Student: The target is a transcriptional regulator from Bacillota, possibly just one domain. Its site is mostly strands, bordered by loops and a helix, and the binder is an antibody Fv.

Target: MHYLPAEERADVFAGYQRYTRDGGLHVFNVFVQKPFIAPPPENEPFAYPWHSGELLALYRDWLIRDSAEVVFDCNSSGVPHQHAMAKIAAQKVGG

Starting design: VH: QVQLRESGPGLVKPSQTLSLTCTVSGDSISSGDYAWNWIRQRPGRGLEWIGYIFYNGDTYYNPSLRSRIAISLETAKNQLSLRLSSVSAADTAIYYCARSDSFFFIIADNDGLEFWGQGTLVTVSS VL: DIQMTQSPSSLSASVGDRVTITCRASHNIGIFLNWYQQKPGKAPKLLIYAADILHSGVPSRFSGSGSRTDFTLTISSLQPEDFAAYYCQQSANFTLTFGQGTRLEIK

The predicted pose of the binder on its target:
Amino acid sequence: MHYLPAEERADVFAGYQRYTRDGGLHVFNVFVQKPFIAPPPENEPFAYPWHSGELLALYRDWLIRDSAEVVFDCNSSGVPHQHAMAKIAAQKVGG
Amino acid sequence: QVQLRESGPGLVKPSQTLSLTCTVSGDSISSGDYAWNWIRQRPGRGLEWIGYIFYNGDTYYNPSLRSRIAISLETAKNQLSLRLSSVSAADTAIYYCARSDSFFFIIADNDGLEFWGQGTLVTVSS
Amino acid sequence: DIQMTQSPSSLSASVGDRVTITCRASHNIGIFLNWYQQKPGKAPKLLIYAADILHSGVPSRFSGSGSRTDFTLTISSLQPEDFAAYYCQQSANFTLTFGQGTRLEIK
Repeated sequence: MHYLPAEERADVFAGYQRYTRDGGLHVFNVFVQKPFIAPPPENEPFAYPWHSGELLALYRDWLIRDSAEVVFDCNSSGVPHQHAMAKIAAQKVGG
Repeated sequence: QVQLRESGPGLVKPSQTLSLTCTVSGDSISSGDYAWNWIRQRPGRGLEWIGYIFYNGDTYYNPSLRSRIAISLETAKNQLSLRLSSVSAADTAIYYCARSDSFFFIIADNDGLEFWGQGTLVTVSS
Repeated sequence: DIQMTQSPSSLSASVGDRVTITCRASHNIGIFLNWYQQKPGKAPKLLIYAADILHSGVPSRFSGSGSRTDFTLTISSLQPEDFAAYYCQQSANFTLTFGQGTRLEIK
């Protein structure tokens, strides 16, 4: 998901959503861009960040069971830094 | 059906490095977008998440243990490994590997730990 | 870091009893809460995900509820095979945290 360029998102998500059964749950996260979060360290692979609210817009026809944007500390690359993450749990409504 | 099995030395001396292997069968660790987790359970204690690794090698660790943990993949052997450095008696535990869906790479129907190994006991003692 | 606190630490109950186990998060975790059952000598098994959805094959006597910081696992009519430890686990961020567990004994 975080390697998905913004211009491809609508079509890719529409595909996943179409193949999900009614009542099915989608759980996932993406990195989001925040003005107060510095870019990740040079030695960490750069992902395509998401804008706040973009994830919810893709699921506007679904029941949003939960969504949140949180900031967390990361040191997976060996250099301490922060990420902002959007997490969603969305349930497909029946017909 | 995917199956996971932990293996390792059983006994490790204090200050040494604990090394464990999880062998995956019934599926390839590189065929899907999964997170491969290590969890431990110390005597008389509950479950403690250690960390996970994705197919592309990205790792995330429990902050309380991060300075001592290294998790890696051996894709040719269909294995993941755990190294925990500078062990003490407090690291005596049953160690489990477990698979969950990767929340970075796929849309999942749940984010739980669905598939677990049977666990392996590691005792840290002089 | 998100801390998960379960209560009670242990309890005894009779077959047929209604049992409740609670889990409290130090931070708002929304519905991103999983429950596990662990029988003696066995690996944990996923029971409930997204706070209230039963995992495949889990008997309907199990149910989950709650959101944000307060969560409950309920067994509506306790069976002998329900003797086990139960753990909650948050998945709201990149790190996972388990509750300390609840040991259920059948009298």

How should I read the results?

Tutor: Every effect on binding is a prediction, drawn from structures that are themselves modeled. HC and LC mark the antibody's heavy and light chain residues, numbered sequentially along each chain. Unprefixed residues belong to the target.

Student: What does LC I53->T + LC H55->E do? The isoleucine grazes target L25 and R65, while the histidine has no stable contact.

Tutor: Predicted binding is essentially unchanged, so the start remains our working design. LC T53 still grazes R65 and LC E55 engages nothing, suggesting that both are peripheral.

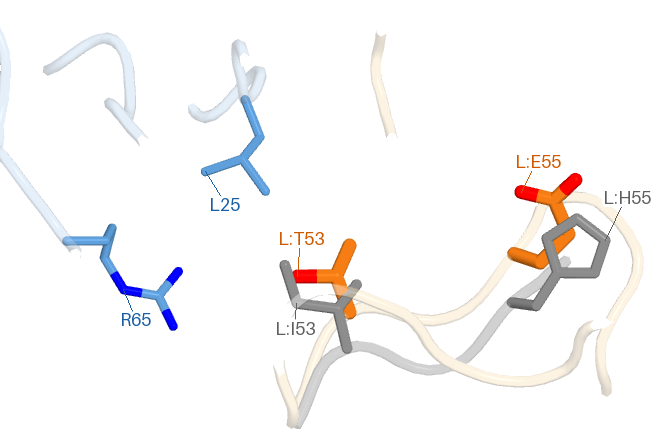
LC I53->T + LC H55->E with target L25 and R65, showing old side chains in gray, new ones in orange and target residues in blue. Dashes in these pictures mark polar contacts in a single prediction; the text goes by what most predictions agree on, which may be fewer bonds.

Student: And LC F32->Q + LC D52->L? The ring lies against D66, K87 and A89, and the aspartate forms a salt bridge with R65.

Tutor: This variant is predicted to diminish binding and is dropped. No reliable pose emerges, but losing both aromatic packing and a charge pair is a plausible cause.

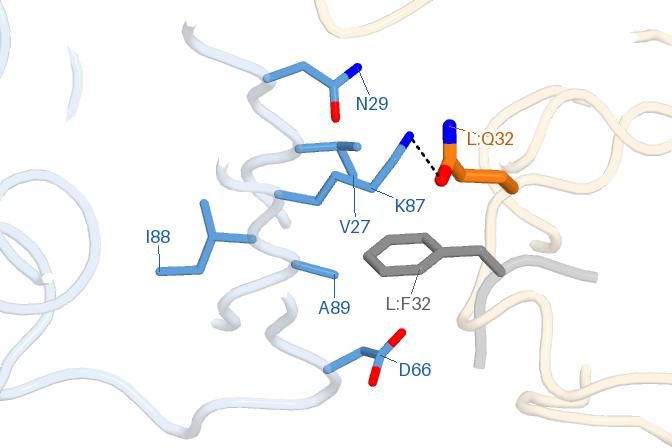
LC F32->Q with target D66, K87 and A89.

Student: What about HC N56->L + LC I31->P? The asparagine has no regular partner. The isoleucine touches R65, D66 and A89, with a backbone hydrogen bond to D66.

Tutor: Predicted binding is greatly reduced, and we keep the start. The pose is uncertain. Proline restricts the backbone and lacks an amide hydrogen, so it may disturb CDR-L1.

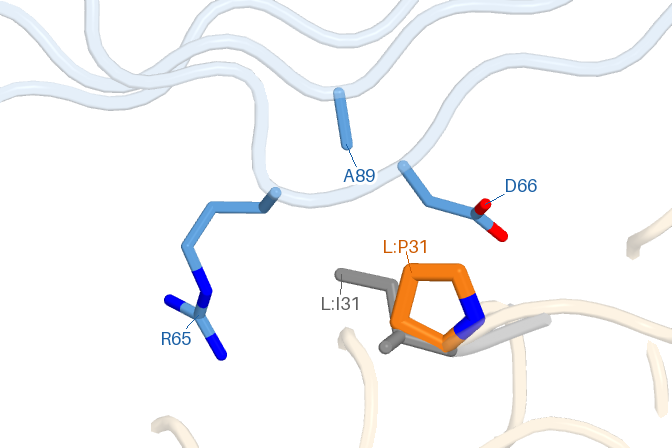
LC I31->P laid onto the earlier pose, with target R65, D66 and A89.

Student: Take HC A108->I + LC G30->K + LC N93->V. The alanine bonds backbone to backbone with V27, the glycine brushes D66, and the asparagine holds nothing.

Tutor: Together they are predicted to diminish binding, so none is kept. Without a dependable pose, I can only suggest that a branched side chain crowds the pairing of CDR-H3 with the target strand.

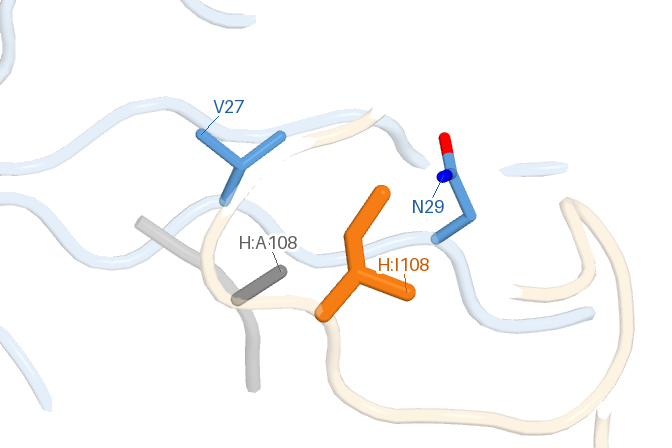
HC A108->I with target V27 and N29.

Student: How does LC A92->L + LC F94->M fare? In CDR-L3, the alanine just reaches K87, and the phenylalanine rests on F72 and M85.

Tutor: It is predicted to boost binding and becomes the working design. LC L92 now packs against V70, while LC M94 retains F72 and M85. Broader hydrophobic coverage probably helps, though neither mutation can be credited alone.

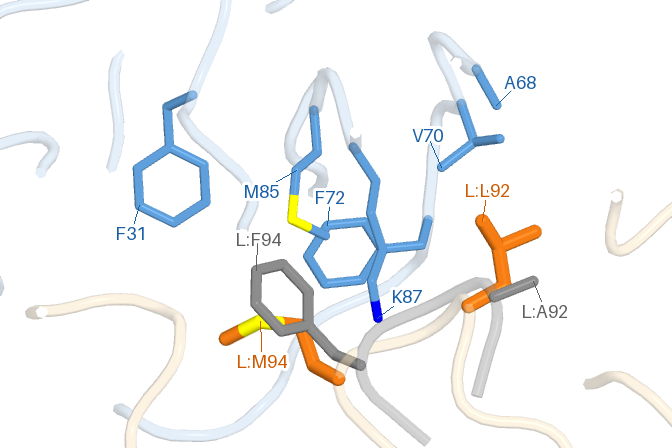
LC A92->L + LC F94->M with target V70, F72, M85 and K87.

Student: What of HC A108->G + LC L92->N, at the residues that bond to V27 and cover V70?

Tutor: Predicted binding is reduced, and the working design stands. The backbone of HC G108 pairs with L25 instead, and LC N92 trades V70 for a backbone hydrogen bond to K87. A shifted loop, lost hydrophobic packing or both could be responsible.

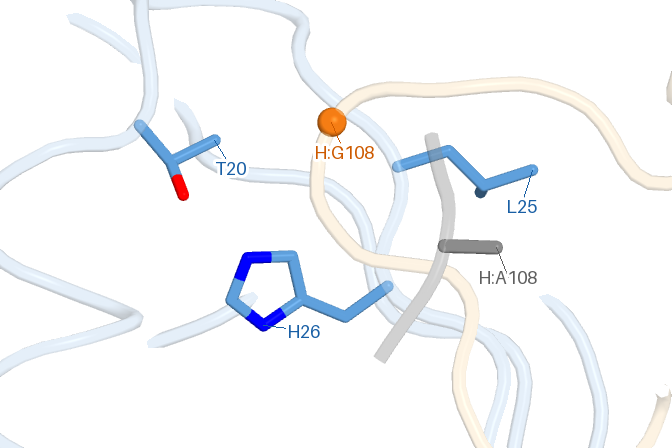
HC A108->G with target T20, L25 and H26, the old binder laid onto the new pose.

Student: And LC D52->N + LC S91->Q? The aspartate pairs with R65, and the serine has a backbone hydrogen bond to K87.

Tutor: Predicted binding stays about level, so neither is adopted. LC N52 hydrogen-bonds to R65, and LC Q91 keeps the K87 bond. A neutral polar partner apparently serves R65 here.

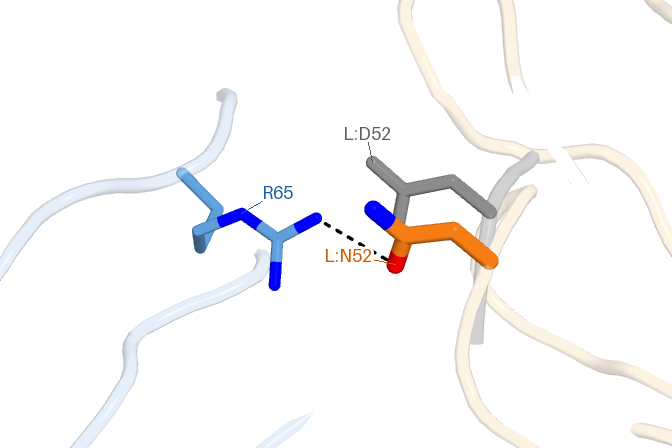
LC D52->N with target R65.

Student: Consider HC D109->E + HC D111->G. The first aspartate skims L25 and V27. The second lies against V27 and forms a salt bridge with K87.

Tutor: The pair is predicted to diminish binding and is set aside. HC E109 only brushes R21, HC G111 has no lasting contact, and HC A108 loses its V27 bond. Removing the salt bridge may loosen this stretch of CDR-H3.

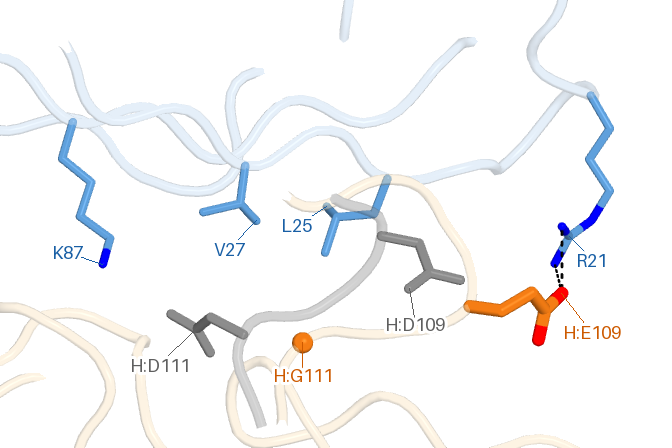
HC D109->E + HC D111->G with target R21, L25, V27 and K87.

Student: What happens with HC N56->I + LC F32->D? The asparagine now grazes Y3, and the ring contacts D66, K87, I88 and A89.

Tutor: Predicted binding is sharply reduced, so we discard it. There is no trustworthy pose, but aspartate would remove the ring's broad surface and could repel target D66.

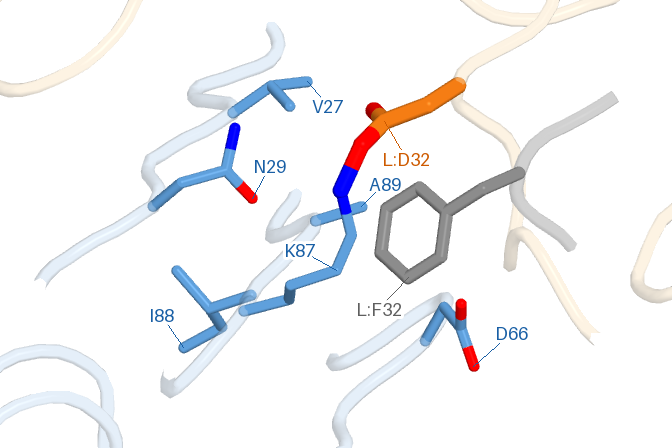
LC F32->D with target D66, K87, I88 and A89.

Student: How about HC G32->N + HC F105->I + HC D109->G? The glycine has no stable contact, the ring sits on H2 and Y3, and the aspartate skims L25 and V27.

Tutor: Predicted binding is little changed, and the working design stays. HC N32 engages nothing, HC I105 meets M1 and F28, and HC G109 pairs with the L25 backbone. Nearby backbone bonds rearrange too, so gains may offset losses.

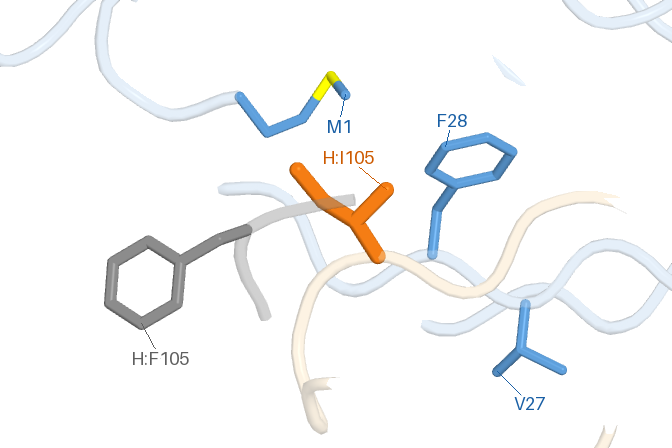
HC F105->I with target M1, V27 and F28, the old binder laid onto the new pose.

Student: And HC A108->L + LC F32->Q? The alanine pairs with V27, and the ring covers D66 and K87 through A89.

Tutor: This is predicted to diminish binding greatly and is not retained. No convincing pose is found. Crowding at the strand may compound the loss of aromatic packing.

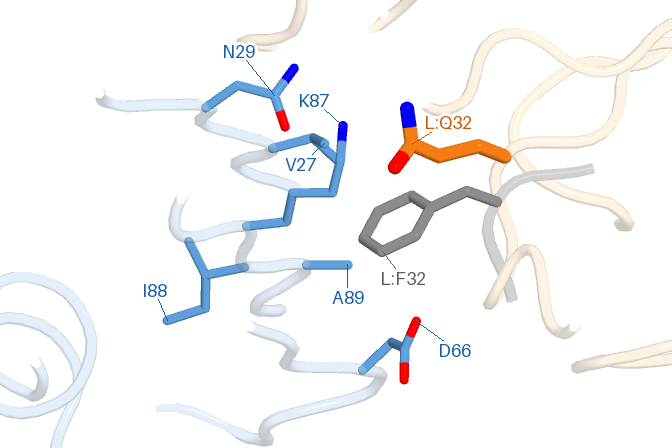
LC F32->Q with target V27, D66 and K87 through A89.

Student: What about HC D58->N + HC S102->A? Neither original residue consistently touches the target.

Tutor: Predicted binding is improved, and both join the working design. HC N58 lightly touches E44 and P45, HC A102 stays out of contact, and HC F104 gains F46. Removing a negative charge near E44 might help, though that mutation is not isolated.

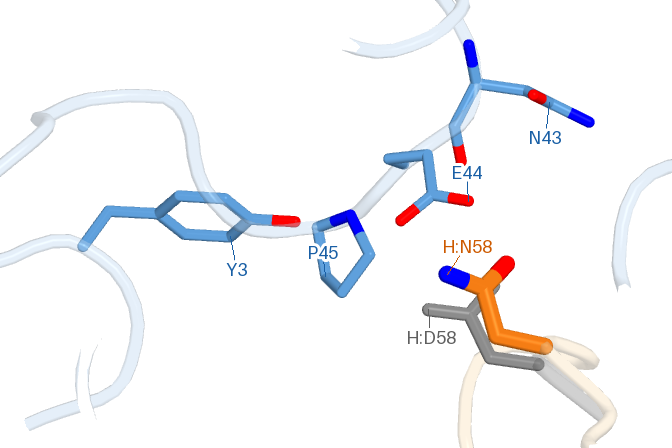
HC D58->N with target E44 and P45.

Student: Take HC F104->R + HC A108->M. That ring contacts N29, V30, F31, F46 and M85, while the alanine still bonds to V27.

Tutor: Here predicted binding is reduced, so neither carries forward. HC R104 lies against H2 instead, and HC M108 merely grazes L25, H26 and V27, without the backbone bond. HC I107 also loses F13, H26 and F28, suggesting that the longer side chains displace the loop.

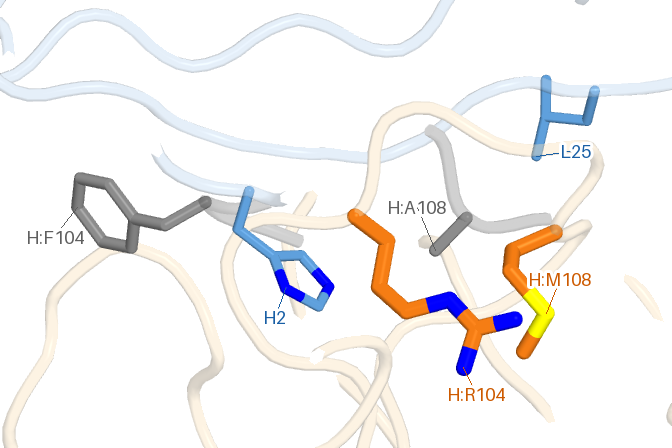
HC F104->R + HC A108->M with target H2 and L25, the old binder laid onto the new pose.

Student: How does HC F104->H + HC F105->I + LC I53->T compare? The first ring covers that patch around F31, the second touches H2, P45 and F46, and the isoleucine grazes L25 and R65.

Tutor: It is predicted to boost binding and becomes the working design. Yet HC H104 only brushes N29, HC I105 has no persistent contact, and LC T53 grazes the same pair. The contacts do not explain the gain.

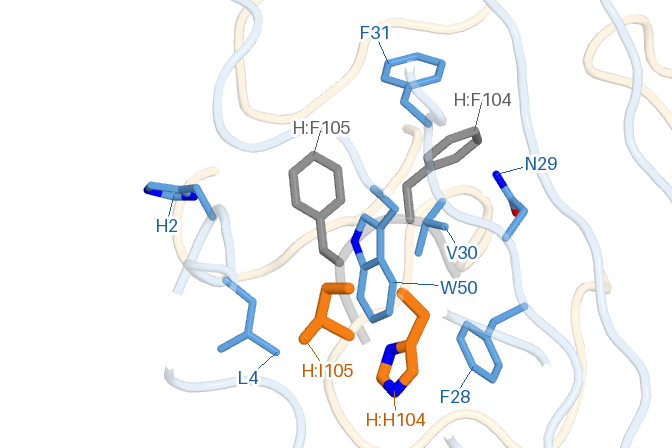
HC F104->H + HC F105->I with target H2, N29, V30 and F31.

Student: And HC D33->L + HC N56->Y + LC I31->Q? The aspartate has no regular partner, the asparagine brushes P45, and the isoleucine contacts R65, D66 and A89, with its backbone bond to D66.

Tutor: Predicted binding is greatly reduced, leaving the working design in place. The pose is unresolved. Glutamine may fit poorly where isoleucine packs, but the HC mutations could also contribute.

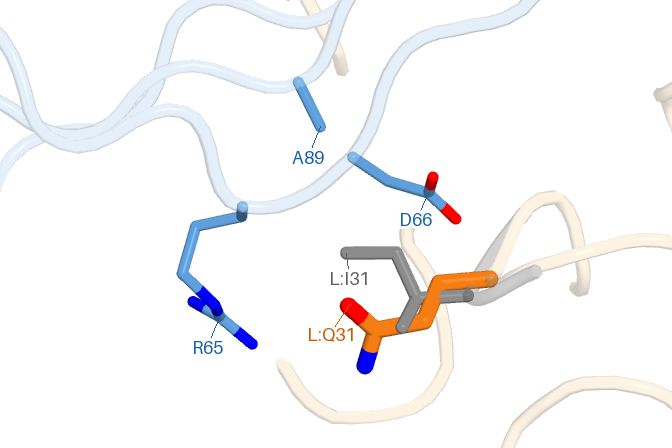
LC I31->Q laid onto the earlier pose, with target R65, D66 and A89.

Student: Which design is best overall?

Tutor: The one carrying HC D58->N + HC S102->A + HC F104->H + HC F105->I + LC I53->T + LC A92->L + LC F94->M. Its predicted binding is greatly improved over the start, with moderate confidence in the modeled interface.

Final design: VH: QVQLRESGPGLVKPSQTLSLTCTVSGDSISSGDYAWNWIRQRPGRGLEWIGYIFYNGNTYYNPSLRSRIAISLETAKNQLSLRLSSVSAADTAIYYCARSDAFHIIIADNDGLEFWGQGTLVTVSS VL: DIQMTQSPSSLSASVGDRVTITCRASHNIGIFLNWYQQKPGKAPKLLIYAADTLHSGVPSRFSGSGSRTDFTLTISSLQPEDFAAYYCQQSLNMTLTFGQGTRLEIK

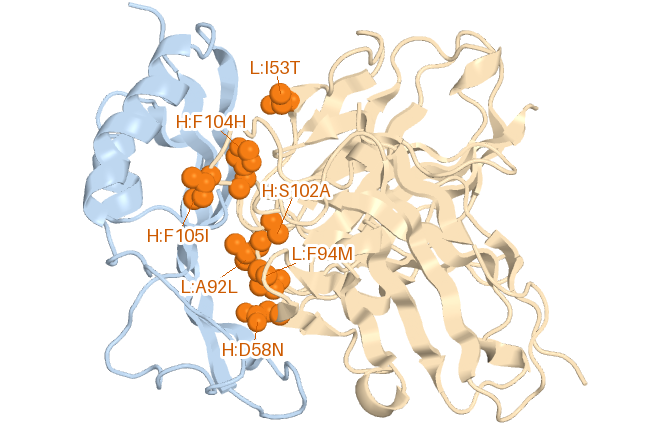
The final complex, with the target pale blue, the binder pale orange and side chains that differ from the start as orange spheres.

Student: So what does this target want from a binder?

Tutor: The predictions favor hydrophobic packing on its strands: aliphatic LC I31 and aromatic LC F32 around D66 and A89, LC L92 on V70, and LC M94 on F72 and M85. They also favor small HC A108 pairing with the V27 backbone, acidic HC D111 facing K87, and an acidic or neutral polar residue at LC 52 for R65.

In the final model, HC I107 also meets Y16, HC Y60 meets F72 and C74, and LC Y49 meets L25 and V27, though no variant probes them. Phenylalanine appears dispensable at HC 104 and HC 105.

The predictions argue against proline or glutamine at LC 31, polar replacements for LC F32, bulk or glycine at HC 108, and removing the HC D111 side chain. Variants at HC N56 also fare badly, but each alters LC I31 or LC F32 too. Since every variant combines mutations, these preferences remain inferences.